Mutating an antibody Fv against ribonuclease HII

The target is ribonuclease HII from Bacillota: MTFTAYEKDYRKKGSKLIAGIDEVGRGSLFGDVLSCAIIMKEDSNIEGVNDSKKLTAKKRKELYNKILEDSIAVGIGRADAKTIDKLNIKMATHLSMVRAIENLRDSQGNLVVPDLVLIDAENIETTIFQHSIIKGDENCYSIACASIIAKVYRDSLCDKWATIYPGYGIEKHKGYGTKFHREALKAYGPSPMHRKSFMNNLKKW

The starting Fv, numbered sequentially along each chain: VH: QITLKESGPTLVKPTQTLTLTCTVSGFSLTRRIVNWIRQPPGKALEWLGVIDLFGLTLYNAAFMSRLTITKDNSKNQVVLTMNNMDPVDTATYYCARDLRYVLGSPFEYWGQGTLVTVSS VL: DIQMTQSPSSLSASVGDRVTITCKASQDIDYDLAWYQQKPGKAPKLLIYDAKNRATGVPDRFSGSGYGTDFTFTISSLQPEDIATYFCQQYYTSDSTFGQGTKLEIK

This is the structural model for those sequences.
Amino acid sequence: MTFTAYEKDYRKKGSKLIAGIDEVGRGSLFGDVLSCAIIMKEDSNIEGVNDSKKLTAKKRKELYNKILEDSIAVGIGRADAKTIDKLNIKMATHLSMVRAIENLRDSQGNLVVPDLVLIDAENIETTIFQHSIIKGDENCYSIACASIIAKVYRDSLCDKWATIYPGYGIEKHKGYGTKFHREALKAYGPSPMHRKSFMNNLKKW
Amino acid sequence: QITLKESGPTLVKPTQTLTLTCTVSGFSLTRRIVNWIRQPPGKALEWLGVIDLFGLTLYNAAFMSRLTITKDNSKNQVVLTMNNMDPVDTATYYCARDLRYVLGSPFEYWGQGTLVTVSS
Amino acid sequence: DIQMTQSPSSLSASVGDRVTITCKASQDIDYDLAWYQQKPGKAPKLLIYDAKNRATGVPDRFSGSGYGTDFTFTISSLQPEDIATYFCQQYYTSDSTFGQGTKLEIK
């Protein structure tokens, strides 16, 4: 089965606008959880996309550019730390995915409504026909494309966040719970963008 | 043909707010990133900031408290706002299109630049 | 903040000479370096990106090399129209920085 098999099979069944969806930042102590929804061109098959977890940061940025060139539409959805604390990480992730779908826009800036969504390991609240794919970033081309866009975009957000809240090391660890990040939390306390609900176990660190 | 053009006032007084508009043609702001760069007379270029495809802004740390960059994809415009202008902010201001779609890129196409003088 | 130091700050050469300009980065920037030409009263023009790749329409006499911290820009045979200031730029970080420039004059 080829990496584009899900898209090909659904096109045979009549789907025209197939979006792949994946999230990033679910395990971070800091900042937004973020999802990308992306509709790739019918004949799209960019080499190296299925190795996303093995990519260097520079190679990932190169693929990011190629994926955007080869896309019909792209959308980003975000849920901030306060929303994560209010809802929980699972429901905030689902909200970010719904927002990514709602934000799908083509190269002219027009909204695009997919007729099918292929989602990495989640089922969300939507009227659009959906298919949840286990390990979707490894098994589905469109989800792998979304994974790369989400990762590169959230890493860029982390660069911005690090200038606003310096000293936590966000530019390096992307908000994840490294030793450096935990020591910064002990020294400075949590910032307004830290996920307070994730902090309950701080004294165990 | 790809073009970028800076427009706005050429003279502002100290403490005033500068607003410059970059108008682009031959490409879409949904697919290309435009940056703001300035050059004080006789000095090096200084990168000011960027707004990316999805509205993420990043600013030079030295200026970030005074900068706002916005864009309107339908009008093909990227707008720089810089508060509390000082005579040291006298420079030629450029907008430039990235070579790439991601932050951290060389600049392939440049506007002609506009000289902004800050004096009383 | 990554500092870019250019050498020399100015240079005089004759038509046909080989011209070499260097940039040194304050830290490792891989190959994320570009070279620009700026003629008096004009905007910069991109010549070289990723240390050694010529931009579209740039003549073969312009070349670049380097990796890490030390980068070189070369004009193999100087032409009269090459009178300009030349700048390097790092884009390893999102907050790009530029060298101070090298002013090139014809004797």
């Amino acid at each position: 089965m080829t990496f584009t098999a899900y898209e090909k099979d659904y096109r045979k069944k009549g789907s025209k606008l197939i979006a792949g969806i994946d999230e990033v930042g679910r395990g971070s102590l800091f900042g937004d959880v973020l999802s990308c929804a992306i509709i790739m061109k019918e004949d799209s098959n960019i080499e190296g996309v299925n190795d996303s977890k093995k990519l260097t940061a520079k190679k990932r940025k190169e693929l990011y550019n190629k994926i955007l060139e080869d896309s019909i539409a792209v959308g980003i959805g975000r849920a901030d730390a306060k929303t994560i604390d209010k809802l929980n990480i699972k429901m905030a992730t689902h909200l970010s995915m719904v927002r990514a779908i709602e934000n799908l826009r083509d190269s002219q800036g027009n909204l695009v409504v997919p007729d099918l969504v292929l989602i990495d390991a989640e089922n969300i609240e939507t009227t659009i026909f959906q298919h949840s794919i286990i390990k979707g970033d490894e098994n589905c081309y469109s989800i792998a494309c979304a994974s790369i866009i989400a990762k590169v975009y959230r890493d860029s957000l982390c660069d911005k966040w690090a200038t606003i809240y310096p000293g936590y090391g966000i530019e390096k660890h992307k908000g994840y719970g490294t030793k450096f990040h935990r020591e910064a939390l002990k020294a400075y306390g949590p910032s307004p963008m830290h996920r307070k609900s994730f902090m309950n176990n701080l004294k165990k660190w | 043909q790809i073009t970028l053009k800076e427009s706005g006032p050429t003279l502002v007084k100290p403490t005033q707010t500068l607003t410059l508009t970059c108008t682009v043609s031959g490409f879409s702001l949904t697919r290309r990133i435009v940056n703001w760069i300035r050059q004080p007379p006789g000095k090096a270029l200084e990168w000011l900031g960027v707004i990316d495809l999805f509205g993420l802004t990043l600013y030079n740390a030295a200026f970030m408290s005074r900068l706002t960059i916005t864009k309107d994809n339908s009008k093909n415009q990227v707008v720089l706002t810089m508060n509390n202008m000082d005579p040291v902010d006298t420079a030629t201001y450029y907008c430039a299109r990235d070579l790439r779609y991601v932050l951290g890129s060389p600049f392939e196409y440049w506007g002609q630049g506009t000289l902004v003088t800050v004096s009383s | 903040d990554i500092q870019m130091t250019q050498s020399p700050s100015s240079l005089s050469a004759s038509v046909g000479d080989r011209v070499t300009i260097t940039c040194k980065a304050s830290q490792d920037i891989d190959y994320d370096l570009a070279w620009y030409q700026q003629k008096p009263g004009k905007a910069p023009k991109l010549l070289i990106y990723d240390a050694k790749n010529r931009a579209t329409g740039v003549p073969d006499r312009f070349s670049g090399s380097g990796y890490g911290t030390d980068f070189t820009f070369t004009i193999s045979s100087l032409q009269p129209e090459d009178i300009a200031t030349y700048f390097c730029q790092q884009y390893y970080t999102s907050d790009s920085t530029f060298g101070q420039g090298t002013k090139l004059e014809i004797k």

All structures and outcomes here are computed, so any statement about binding is a prediction rather than a measurement.

1. Changing VH Phe54 to Asp, in CDR-H2, gives a candidate that scores far below the starting design. The phenyl ring lies against the target's Val74, Ile76 and Tyr153, and with aspartate there the Fv can no longer be placed with confidence. This patch is largely hydrophobic, so a short carboxylate probably gives up the packing and pays to shed its water as well.

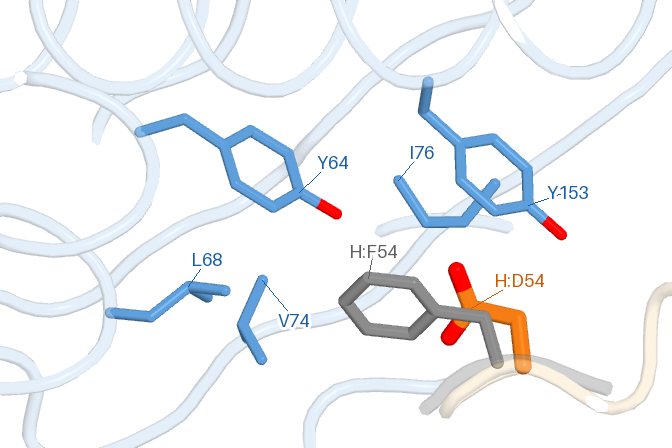
VH Phe54 to Asp, laid onto the earlier pose, with the old side chain gray, the new one orange and target residues, including Val74, Ile76 and Tyr153, blue. In every panel, a dashed line is a polar contact in that particular model; the discussion ignores those that don't recur across predictions.

2. VH Asp52 to Met, in the same loop, also ranks far worse. The aspartate only grazes target Tyr153, yet the methionine candidate has no reliable docking. So slight a contact does not explain the loss; the aspartate may help shape the loop.

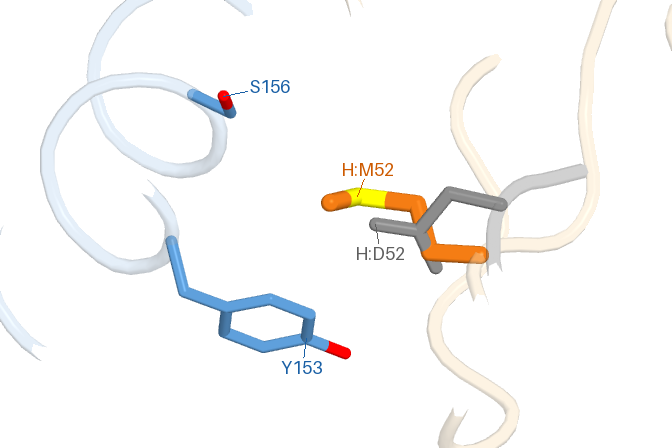
VH Asp52 to Met, beside target Tyr153 and Ser156.

3. With VH Leu56 changed to Trp, the candidate is far inferior by the score. This CDR-H2 leucine nestles among target Tyr153, Ser156, Leu157 and Lys160, along one face of a helix. Tryptophan leaves the modelled complex uncertain, presumably because the indole is too bulky for that space.

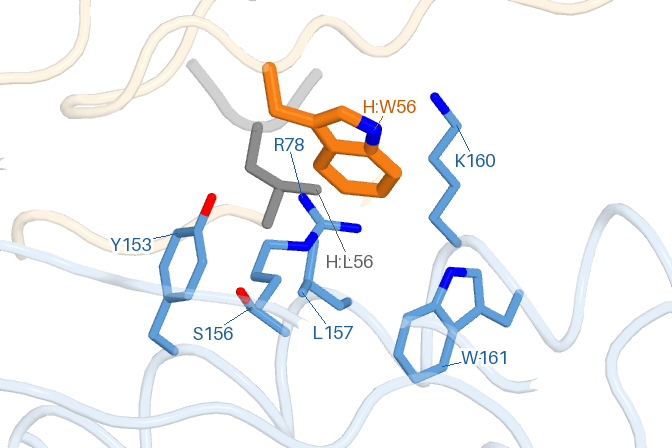
VH Leu56 to Trp, with target residues including Tyr153, Ser156, Leu157 and Lys160.

4. VL Tyr31 to Asp, in CDR-L1, scores above the start and becomes the current lead. Where the tyrosine rested against target Lys58, the aspartate forms a salt bridge, joining the one from VL Asp32. A second carboxylate plausibly suits this lysine better than a ring does. Elsewhere, VH Leu103 picks up a contact with target Ser156.

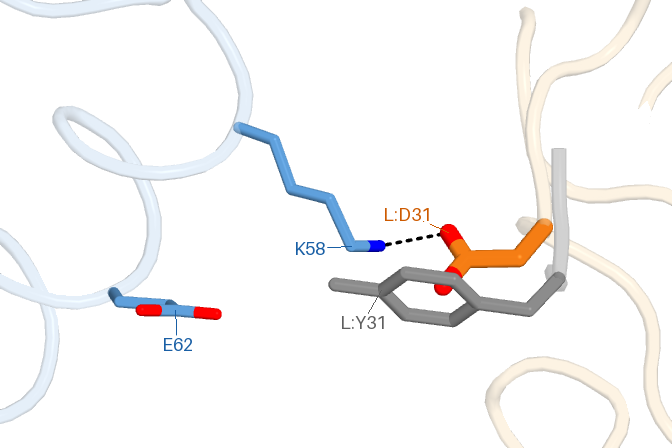
VL Tyr31 to Asp, near target Lys58 and Glu62.

5. VH Arg100 to Tyr, in CDR-H3, ranks about level with the current lead and is not kept. Either side chain leans on target Asn65. Tyrosine removes a positive charge that sat close to target Lys58, but a salt bridge from VL Asp50 to that lysine is lost too, and the effects may cancel.

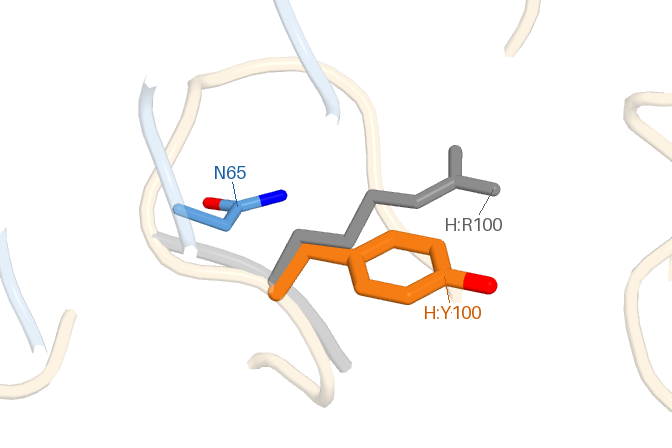
VH Arg100 to Tyr, next to target Asn65.

6. Mutating VH Arg31 to Ser, in CDR-H1, puts the candidate below the current lead. The arginine hydrogen-bonds to the backbone of target Leu68 and Ser71 and lies against Ser107. Serine keeps no persistent contact, most likely because it is too short to reach.

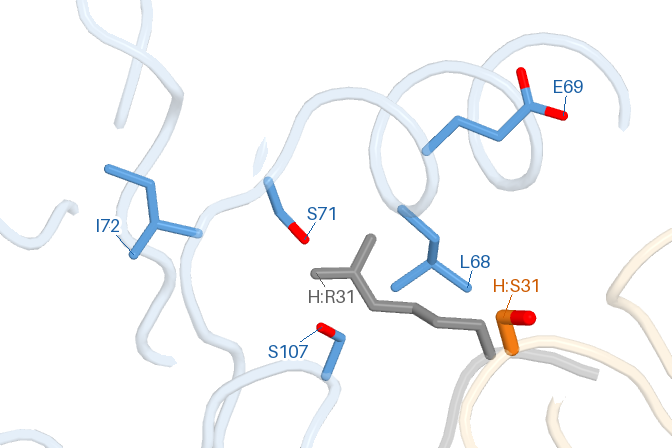
VH Arg31 to Ser, with target residues including Leu68, Ser71 and Ser107.

7. VH Ser28 to Gln leaves the ranking essentially unchanged, and the current lead stays. A hydrogen bond to the backbone of target Ser107 gives way to glancing contacts with Ser107 and Gln108. That bond from CDR-H1 seems to contribute little.

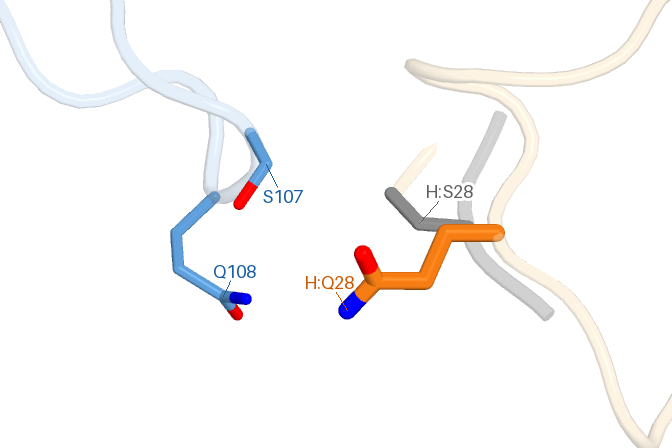
VH Ser28 to Gln, beside target Ser107 and Gln108.

8. VH Asp52 to Leu scores far below the current lead. The aspartate's faint contact with target Tyr153 is replaced by an arrangement too uncertain to interpret. Leucine is closer to aspartate in shape than methionine is, which suggests that polarity or charge matters here.

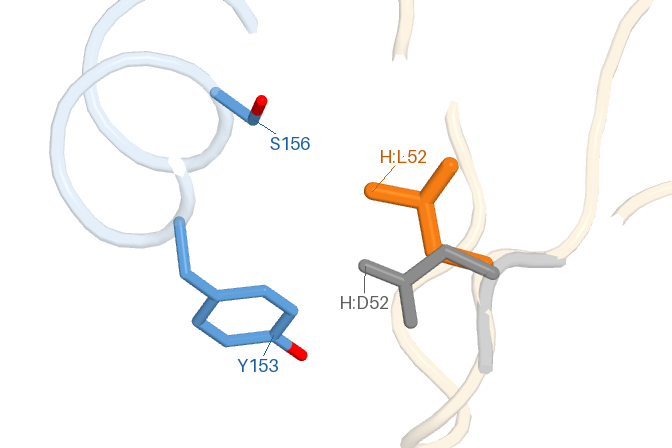
VH Asp52 to Leu, near target Tyr153 and Ser156.

9. The candidate carrying VH Leu58 to Glu, in CDR-H2, ranks far worse. Leucine lies against target Lys160, and although glutamate could in principle pair with a lysine, no dependable complex emerges. The useful contact may be with the lysine's hydrocarbon stem, which a nonpolar neighbor suits better.

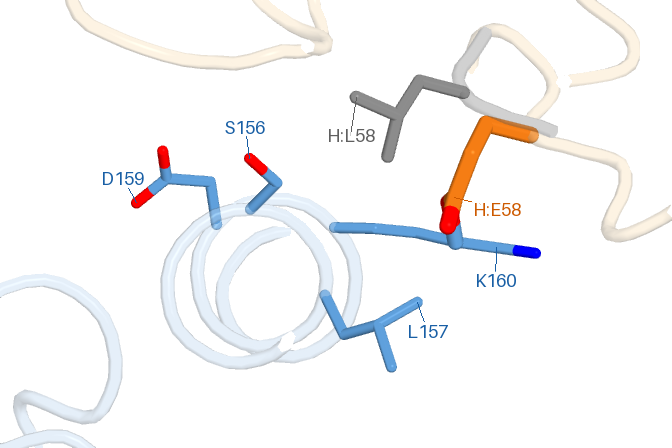
VH Leu58 to Glu, with target Ser156, Leu157, Asp159 and Lys160.

10. VH Gly104 to Pro, in CDR-H3, is superior by the score and is carried forward. Neither residue holds a contact with the target, so the effect is probably indirect, perhaps a stiffer loop. VH Asp52 now hydrogen-bonds to target Tyr153 and presses against it, while the packing of VH Thr30 shifts from target Ser107 to Gly109. The contact of VH Leu103 with target Ser156 disappears, as does the salt bridge from VL Asp50 to target Lys58.

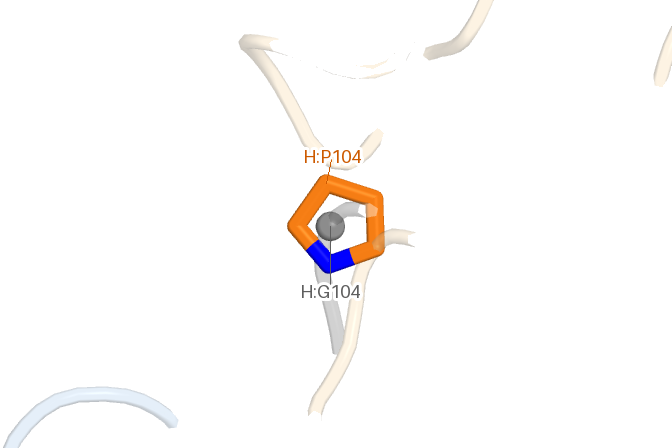
VH Gly104 to Pro, with no target residue near enough to draw.

11. VH Leu53 to Pro, in CDR-H2, scores far above the current lead and takes its place. Leucine only brushed target Leu68, and proline has no lasting contact. In CDR-H1, VH Ser28 and Thr30 give up hydrogen bonds to the backbone of target Ser107 and settle against target Gln108 and Arg105, respectively. VH Arg32 loses its salt bridge to target Glu69. These exchanges hardly account for so large a gain; proline may favor a useful backbone shape between VH Asp52 and Phe54.

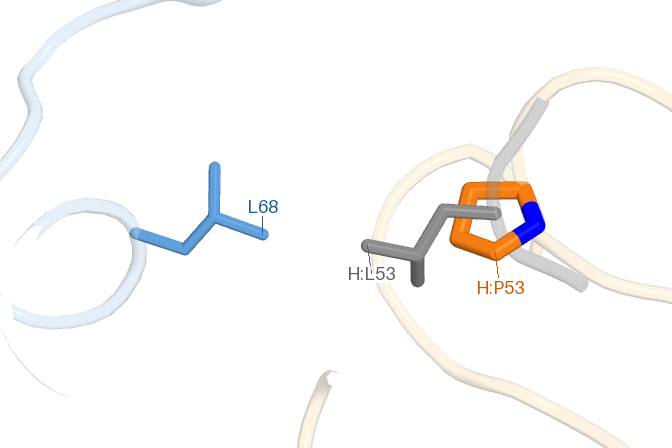
VH Leu53 to Pro, near target Leu68.

12. Against this new lead, VH Asp52 to Phe ranks far worse. The aspartate both hydrogen-bonds to target Tyr153 and sits against it, whereas the phenylalanine candidate cannot be confidently docked. A phenyl ring cannot make that bond and may crowd the loop.

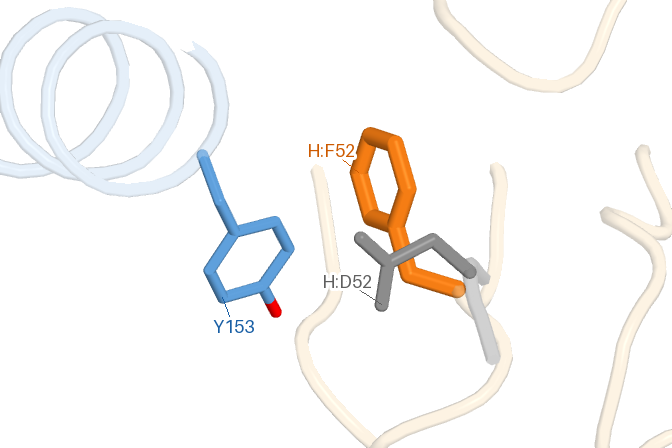
VH Asp52 to Phe, laid onto the earlier pose, with target Tyr153.

13. VH Asp52 to Asn is likewise far inferior by the score. Asparagine has nearly the same shape and could still hydrogen-bond to target Tyr153, yet the predicted binding mode becomes unreliable. Taken with methionine, leucine and phenylalanine, this points to a need for the carboxylate itself.

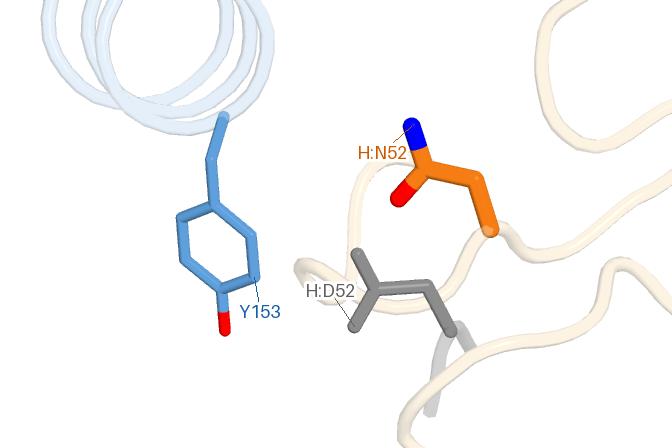
VH Asp52 to Asn, beside target Tyr153.

14. Reverting VH Pro104 to Gly scores below the current lead, so proline stays. It just skims target Lys61, and glycine makes no sustained contact. The loss again fits a conformational benefit from proline, one that persists with VH Pro53 in place.

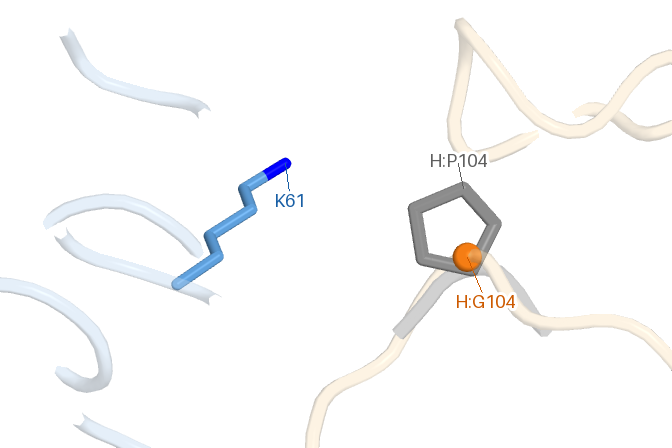
VH Pro104 to Gly, near target Lys61.

15. VH Phe54 to Lys ranks far worse than the current lead. With the ring gone from target Val74, Ile76 and Tyr153, the Fv finds no convincing placement. As with aspartate, a charged group seems ill suited to this hydrophobic patch, whatever its sign.

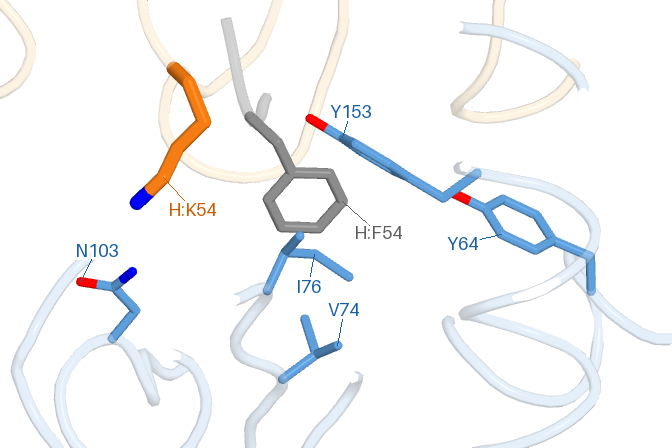
VH Phe54 to Lys, with target residues including Val74, Ile76 and Tyr153.

16. Changing VH Phe54 to Leu also drops the candidate far below the current lead. Leucine is nonpolar, like the ring that covers target Val74, Ile76 and Tyr153, but the docking is again doubtful. Hydrophobicity alone appears insufficient, and the patch probably needs the reach and flat face of a ring.

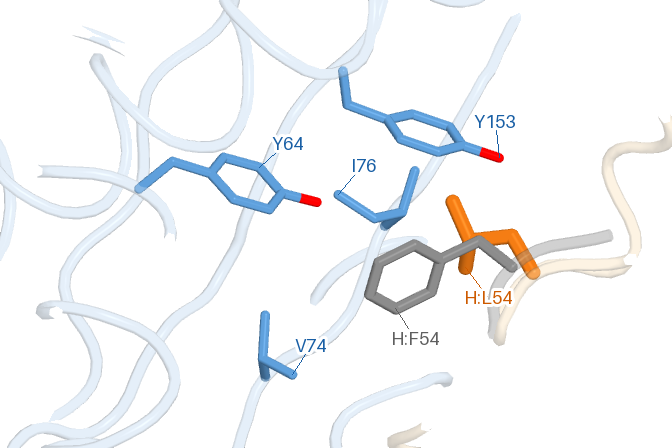
VH Phe54 to Leu, laid onto the earlier pose, with target Tyr64, Val74, Ile76 and Tyr153.

17. VH Arg31 to Asp is far inferior by the score. In the current lead, arginine hydrogen-bonds to target Ser71 and the backbone of Leu68 and Ile72, and rests on Ser107. Aspartate keeps none of this. VH Thr30 also leaves target Gly109, and VH Asp52 loses its hydrogen bond to target Tyr153. A short acid cannot donate to backbone carbonyls and may be repelled by them, which could explain a larger penalty than serine's.

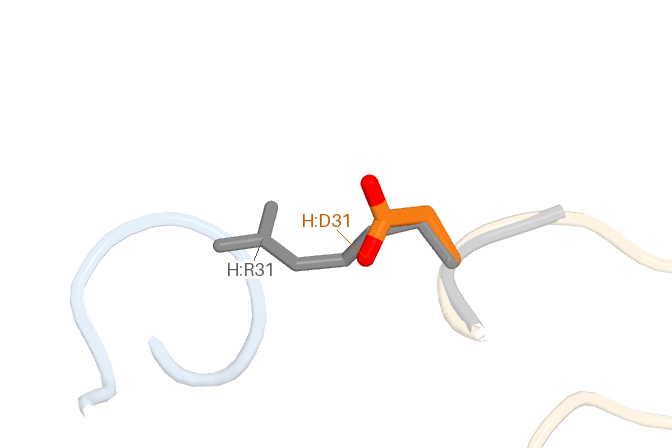
VH Arg31 to Asp, with the old binder laid onto the new pose and no target residue close enough to draw.

The best design combines VL Tyr31 to Asp, VH Gly104 to Pro and VH Leu53 to Pro, and ranks far better than the start, with a confidently predicted interface: VH: QITLKESGPTLVKPTQTLTLTCTVSGFSLTRRIVNWIRQPPGKALEWLGVIDPFGLTLYNAAFMSRLTITKDNSKNQVVLTMNNMDPVDTATYYCARDLRYVLPSPFEYWGQGTLVTVSS VL: DIQMTQSPSSLSASVGDRVTITCKASQDIDDDLAWYQQKPGKAPKLLIYDAKNRATGVPDRFSGSGYGTDFTFTISSLQPEDIATYFCQQYYTSDSTFGQGTKLEIK

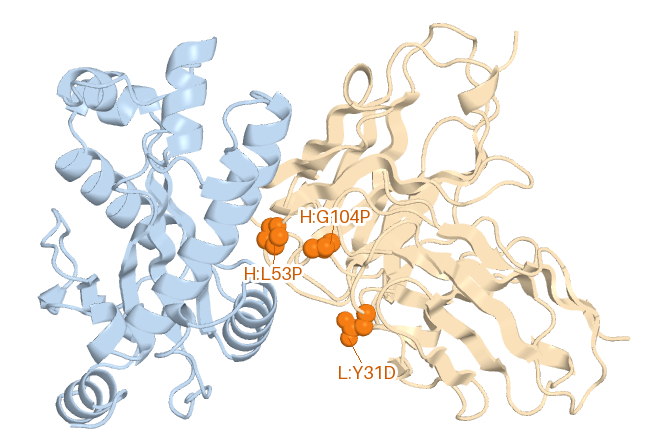
The whole final complex, with the target pale blue, the binder pale orange and the side chains that differ from the start as orange spheres.

Against this target, the predictions favor an interface built around CDR-H2. They call for an aromatic ring at VH position 54 over target Val74, Ile76 and Tyr153, aspartate at VH position 52 beside that tyrosine, and leucines at VH positions 56 and 58 against the helix bearing target Lys160. They also favor a long hydrogen-bond donor, VH Arg31, reaching the target backbone at Leu68 and Ile72, and acids at VL positions 31 and 32 around target Lys58. VH Tyr101 and Val102 cover the target helix from Lys61 to Glu69 in the model, though neither is tested by mutation.

Proline is favored at VH positions 53 and 104, apparently for loop shape rather than contact, while VH positions 28 and 100 tolerate glutamine and tyrosine, respectively. The predictions argue against charged or smaller side chains at VH Phe54, tryptophan's bulk at VH Leu56, an acid at VH Leu58, a short or acidic residue at VH Arg31, and even a conservative replacement of VH Asp52.